Q: The target is cell division protein FtsN from Enterobacterales, with this sequence: MQPKPQETAKAKPAEKASSQRWMVQCGSFKGTDQAESVRAGLAFEGFESRITTGGGWNRVVIGPYKDRASADSTLKRLRSSGHSSCIPLSVGG

The starting minibinder is: SAKFFKILLKAFKKQAKKYDSPEVVAIVEALLDMSDEEIEAIIEAEGKGNIEAAVDKLFDKAAKKAPKNPPGKDAKEEAKKAFLKPLRVFEKSN

In silico complex, binder last:
């Protein structure tokens, strides 16, 4: 007796392209002081983050990560540290 | 700059409260009570590339300004070490 899990295509392409990256965004603020306060808090938890600006917003981001699993692991650590508003972002070219 | 320094100090105070470190909170509060001009003067006097020396002087001054229950020397040195590590992360992330 053989359970027959339906194999879909045998390959999922292994992606090693450095242009396929994940980031974690921990807020978007009109004020630079609010964004810097979040960045300072992240530094005390051991997270290196940076602020990107665009469209009048200051975004606090962590990364890059090579895959979604690494970003998700970071998200779990962030939530345990009290940073529950962070979201994963896919960035790529 | 004194603005970034105080932003980082506020984050440090929050962490010190979270981990029940009242001696560290007292030192950080004394630092936050210093004027921006006083902080900037110490940073500039110690040299722009020598932030560790500036931090050392600032924490020493804050410990001397403490009220009737000044923090112990060990608490001051622990607070200094705990602040320098994320300060370097904060500067490099820019």
């Amino acid at each position: 007796m053989q359970p027959k899990p339906q194999e879909t295509a045998k390959a999922k392409p292994a992606e090693k392209a450095s242009s396929q990256r994940w980031m974690v965004q921990c807020g978007s603020f009109k004020g630079t002081d609010q964004a810097e306060s979040v960045r300072a808090g992240l530094a005390f938890e051991g997270f290196e983050s940076r602020i990107t600006t665009g469209g009048g917003w200051n975004r606090v981001v962590i990364g890059p990560y090579k895959d979604r699993a690494s970003a998700d692991s970071t998200l779990k650590r962030l939530r345990s540290s009290g940073h529950s508003s962070c979201i994963p972002l896919s960035v790529g070219g | 700059s004194a603005k970034f320094f105080k932003i980082l100090l506020k984050a440090f105070k929050k962490q010190a409260k979270k981990y029940d470190s009242p001696e560290v909170v007292a030192i950080v509060e004394a630092l936050l009570d210093m004027s921006d001009e006083e902080i900037e003067a110490i940073i500039e006097a110690e040299g722009k590339g020598n932030i560790e020396a500036a931090v050392d002087k600032l924490f020493d001054k804050a410990a001397k300004k403490a009220p009737k229950n000044p923090p112990g020397k060990d608490a001051k040195e622990e607070a200094k070490k705990a602040f320098l590590k994320p300060l370097r992360v904060f500067e490099k992330s820019n």

A: All structures here are computed models of the complex, so every binding outcome is a prediction rather than a measurement.

Q: What does the first trial, I7N+A82L+F90R, do?

A: It is predicted to bind far worse than the start. Binder I7, in helix 1, originally lies against target E36 and S37. In helix 5, F90 rests on target R39 and A40, and A82 grazes target F44. The variant has no reliable pose. Making two hydrophobic contact residues polar is a plausible cause, but the substitutions cannot be judged separately.

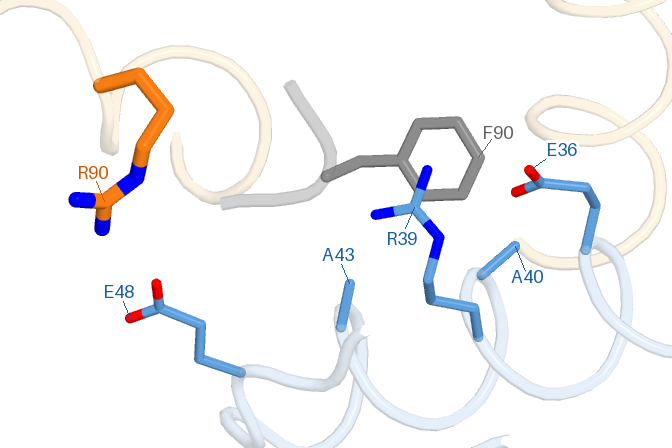
F90R is overlaid on the earlier pose, with the old side chain gray, the new one orange, and target residues including R39 and A40 blue. These views use one predicted model apiece and draw its polar contacts as dashes; the text goes by what most predictions agree on, which may be fewer bonds.

Q: How about K3P+A11F+F90R?

A: Predicted affinity is much lower than for the start, and the binder cannot be placed with confidence. Proline removes the charge that pairs binder K3 with target D33 and may disturb helix 1. Binder A11 sits against target A40 and F44, where phenylalanine may not fit, and the F90 ring is lost again.

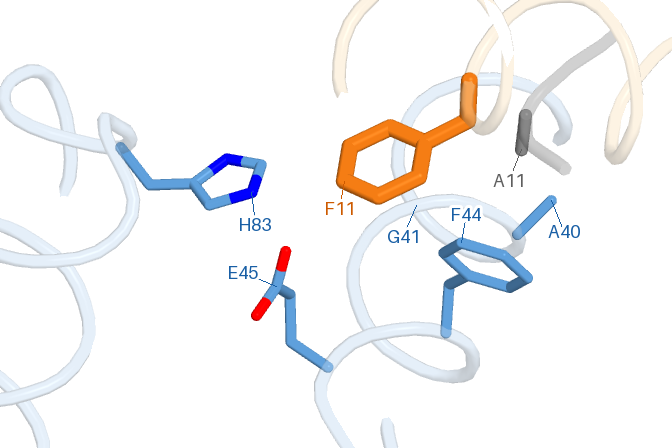
A11F is shown beside target A40, G41 and F44.

Q: And K3R+F83W+F90L?

A: This is predicted to bind worse, so the start remains the best design so far. Arginine keeps the charge facing target D33, but tryptophan enlarges the ring that meets target F44, and leucine replaces the flat ring on target R39 and A40. A poorer fit is possible, though there is no dependable pose to show it.

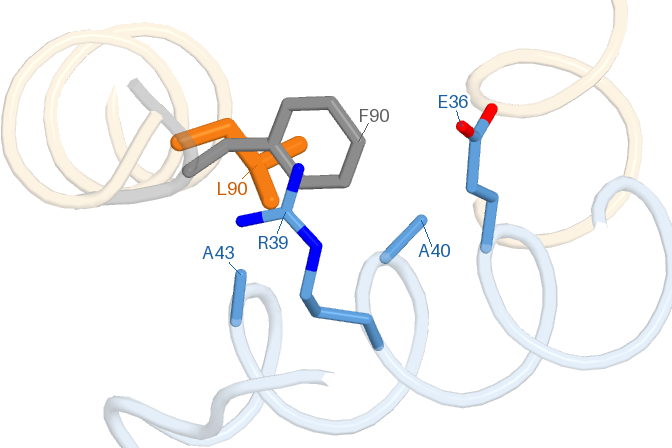
F90L appears with target E36, R39, A40 and A43.

Q: What happens with K92R alone?

A: Predicted affinity is about the same, and K92 stays. Both lysine and arginine at this helix 5 position only brush target E48, so exchanging one positive side chain for another changes little.

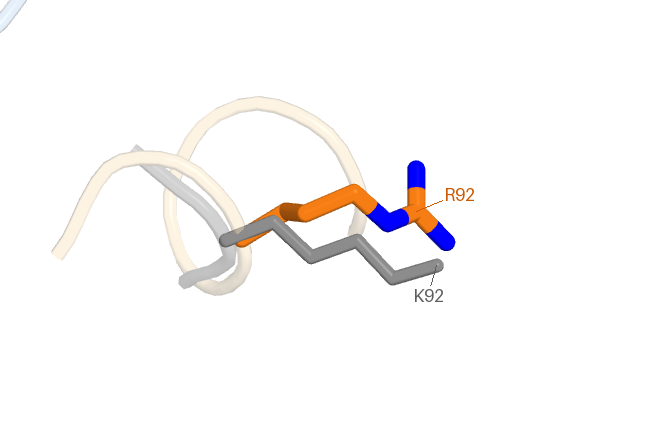
K92R is shown with no target residue near enough to draw.

Q: What about P86G?

A: It is predicted to bind far better and becomes the best design so far. Binder P86 lies against target A43 and F44, whereas glycine hardly reaches them, so added contact at this position does not explain the gain. Proline lacks the backbone amide hydrogen used in helical hydrogen bonds, and removing it may relax helix 5 or let it settle better against the target.

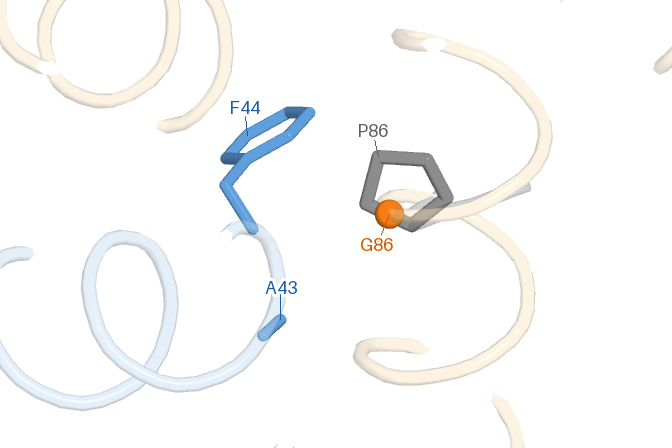
P86G is shown opposite target A43 and F44.

Q: With G86 carried forward, how does F4G+F12M+K18I+V89Q fare?

A: Predicted affinity falls sharply, with no trustworthy pose. Beforehand, binder F4 touches target E36, F12 meets target F44, and V89 rests on target A43 and E48. Binder K18 forms a salt bridge with target E45 and a hydrogen bond to the backbone of target S81. Two rings and a charge disappear while a hydrophobic contact turns polar, and any of these could matter.

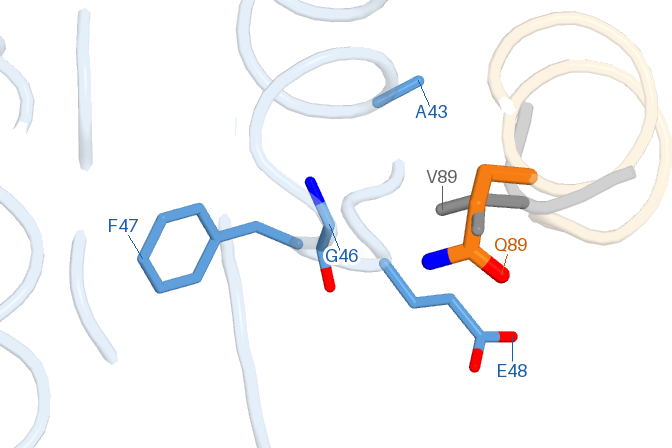
V89Q is drawn with target A43, G46, F47 and E48.

Q: What does F90N do by itself?

A: It is predicted to bind much worse than the P86G design. Binder F90 covers target R39, A40 and A43 and makes a backbone hydrogen bond to R39. The variant's placement is uncertain, but small, polar asparagine probably cannot replace the ring's broad nonpolar surface. Here the loss traces to position 90 alone.

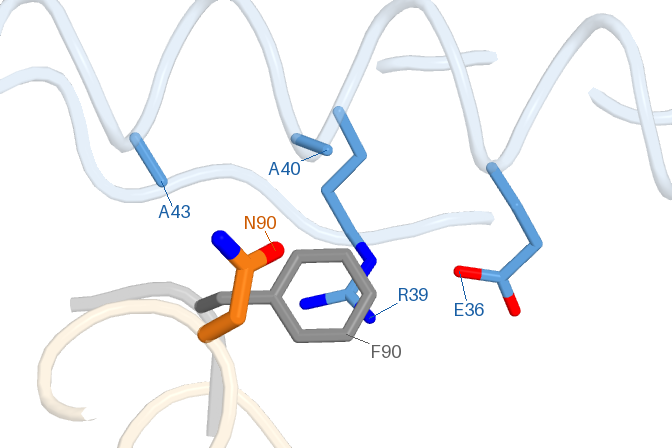
F90N is shown near target R39, A40 and A43.

Q: And I7N+Q15H+F90Y?

A: Predicted affinity is lower, so these are not kept. Binder Y90 retains the phenylalanine's contacts and adds hydrogen bonds to target E36 and R39. In helix 1, H15 still touches target F44, but trades glutamine's hydrogen bond to that residue's backbone for one to target E45. Binder N7 has no stable contact, and the contacts of K3 with target D33 and F4 with target E36 vanish. Loosening the start of helix 1 seems to outweigh the new bonds.

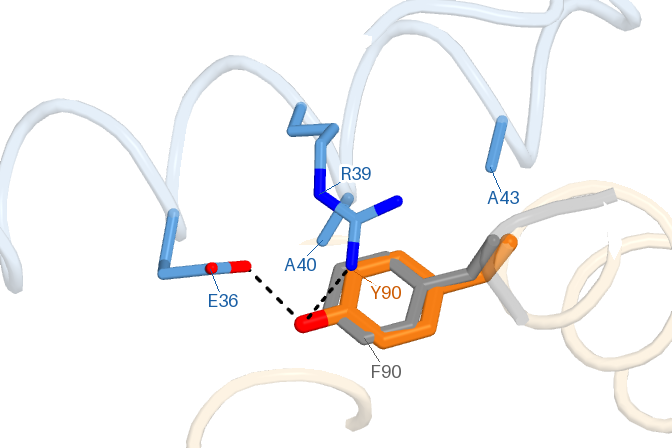
F90Y appears beside target E36, R39, A40 and A43.

Q: How does I7L+L8N+A11S+F90H compare?

A: It is predicted to bind far worse than the best design so far. Binder L8 and A11 both lie on target A40 and F44, and both become polar, as does F90, while position 7 changes shape. No reliable pose emerges, but burying polar groups against this largely nonpolar patch would probably be costly.

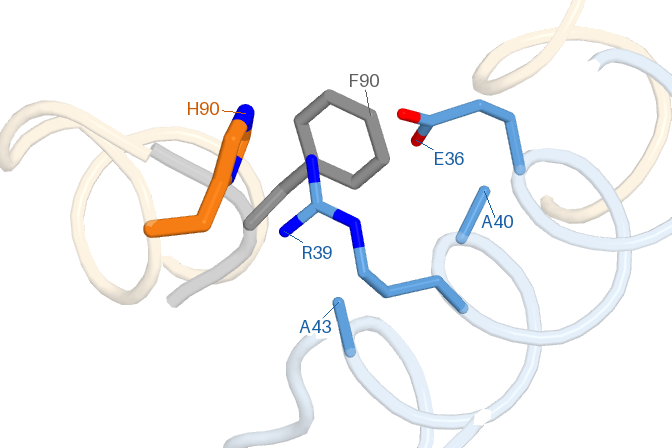
F90H is superimposed on the earlier pose near target R39, A40 and A43.

Q: What about the single substitution A11I?

A: Predicted affinity is much lower. Isoleucine keeps alanine's contacts with target A40 and F44 and also reaches G41. However, binder K3 loses its salt bridge to target D33, and F4 and I7 both lose target E36. The branched side chain appears to act as a wedge, displacing the start of helix 1.

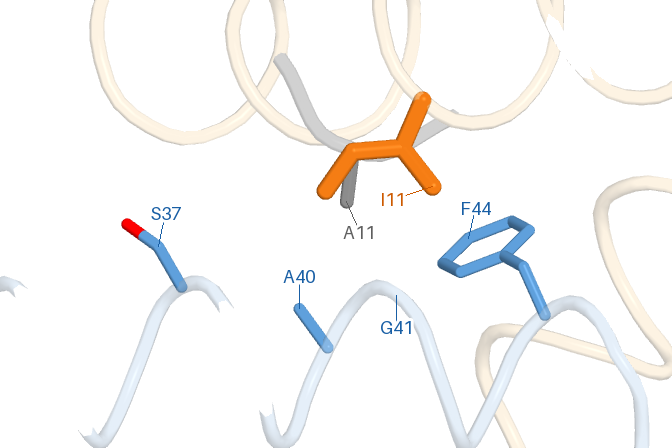
A11I is shown with target S37, A40, G41 and F44.

Q: What comes of I7T+A11M+Q15Y+A82L?

A: This is also predicted to bind far worse, leaving the P86G design in place. Binder M11 spans target S37, A40, G41 and F44, while Y15 touches target F44 and E45 without glutamine's hydrogen bond. T7 only skims target S37, and position 82 stays marginal. Binder F4 loses target E36, and L8 loses target F44. Crowding at position 11 would fit again, though this trial does not isolate it.

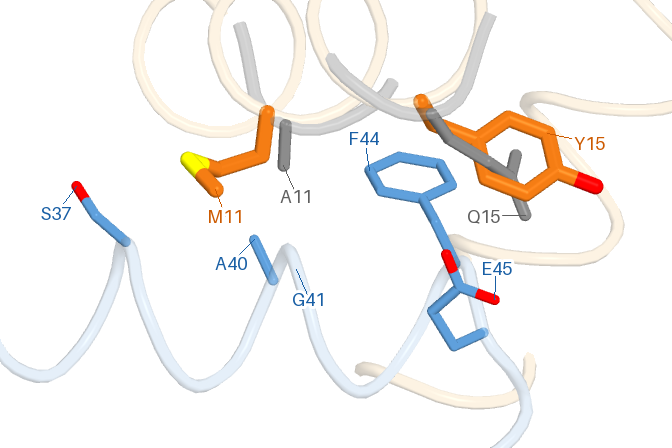
A11M and Q15Y are drawn with target S37, A40, G41, F44 and E45.

Q: And I42A+N69H+V89I+K92R?

A: Predicted affinity is higher, and all four join the best design so far. Binder I89 keeps valine's contacts with target A43 and E48 and extends to G46, so its extra carbon may improve the fit. R92 lightly touches target E48, while binder positions 42, in helix 3, and 69, in a loop, have no lasting target contact before or after. No single substitution can be credited.

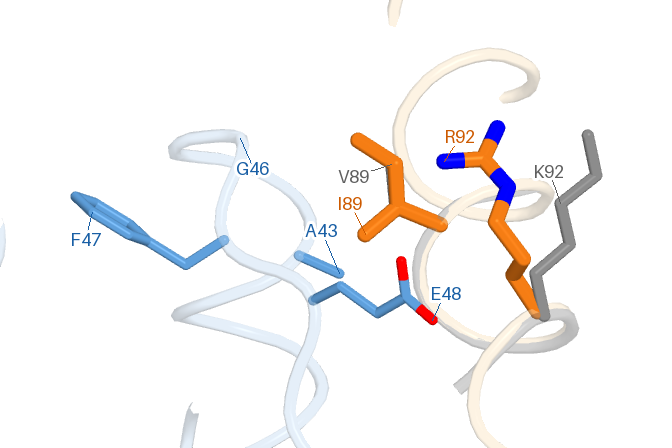
V89I and K92R appear with target A43, G46, F47 and E48.

Q: On that design, what does K3R do?

A: Predicted affinity is essentially unchanged, and K3 is retained. Either side chain forms the salt bridge with target D33, suggesting that the positive charge matters more than which residue supplies it.

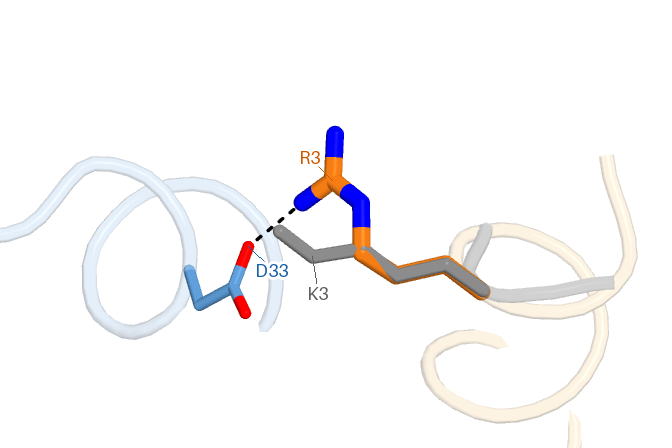
K3R is shown beside target D33.

Q: How about I89P?

A: It is predicted to bind much worse and is dropped. The isoleucine that meets target A43, G46 and E48 is gone, and the pose becomes uncertain. Proline may both shrink that contact surface and distort helix 5 right beside binder F90.

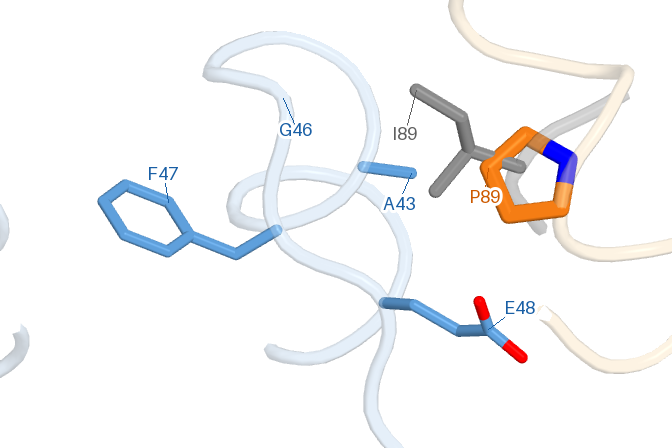
I89P is overlaid on the earlier pose with target A43, G46, F47 and E48.

Q: What happens with Q15K+K18H+G72S?

A: This is predicted to bind better and becomes the best design so far. Binder K15 preserves the contact with target F44 and the hydrogen bond to its backbone, and also lies against target E45. H18 gives up lysine's salt bridge to E45 and its bond to the target S81 backbone, instead bonding to the backbone of target S80 and resting on S81. Binder loop position 72 still has no steady contact. Lysine at 15 may keep a useful charge near E45 while histidine fits the neighboring serines, but their contributions are not separated.

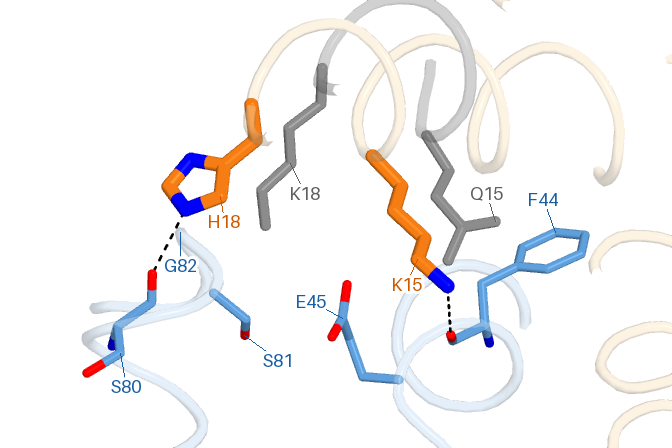
K18H and Q15K are shown with target F44, E45, S80 and S81.

Q: And N94P?

A: It is predicted to bind about equally well, so N94 stays. This terminal binder residue only grazes target E36 and R39. Proline makes no stable contact, while binder S93 gains a backbone hydrogen bond to target R39. Lying beyond helix 5 may be why proline is tolerated here.

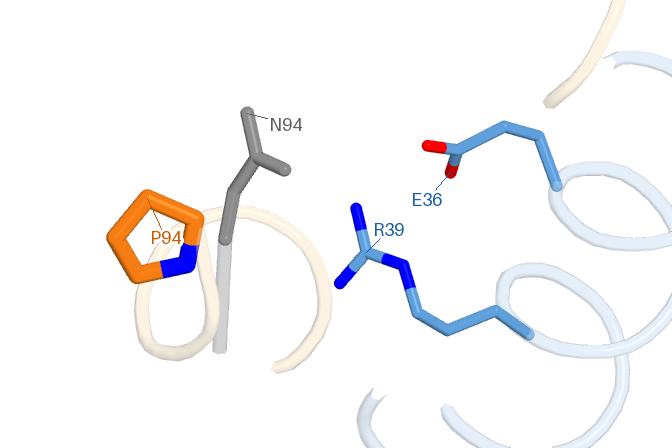
N94P is drawn near target E36 and R39.

Q: Which design is best overall?

A: The one carrying Q15K+K18H+I42A+N69H+G72S+P86G+V89I+K92R, which has a confidently modeled interface and is predicted to bind far better than the start: SAKFFKILLKAFKKKAKHYDSPEVVAIVEALLDMSDEEIEAAIEAEGKGNIEAAVDKLFDKAAKKAPKHPPSKDAKEEAKKAFLKGLRIFERSN

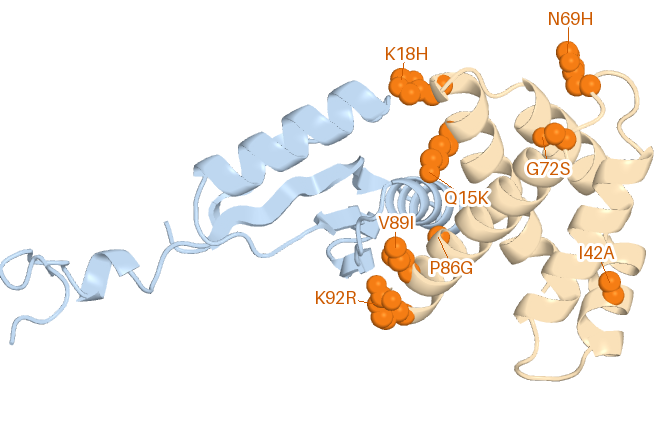
The final complex shows the target in pale blue and the binder in pale orange, with side chains that differ from the start as orange spheres.

Q: What does this target want from a binder?

A: The predictions favor two helices covering the nonpolar patch of target A40, A43 and F44. That means hydrophobic binder residues at L8, F12, F83 and I89, a small alanine at 11, and phenylalanine at 90 against target R39 and A40. Binder F4 and I7 extend the contact toward target E36, and glycine is strongly preferred to proline at 86.

Around this core, the favored design uses polar partners. Binder K3, where arginine also serves, pairs with target D33, and R92 pairs with target E48 in the final model. K15 and H18 bond to the target backbone, Y19 to target E45, and S93 to target R39 and S49. Most of these are not tested individually.

The predictions argue against extra bulk at 11, proline at 86 or 89, and a small polar residue at 90. Polar residues at 7 and 8 also look unfavorable, though they appear only in combinations. New local contacts are not expected to help if they cost helix 1 its hold on target D33 and E36.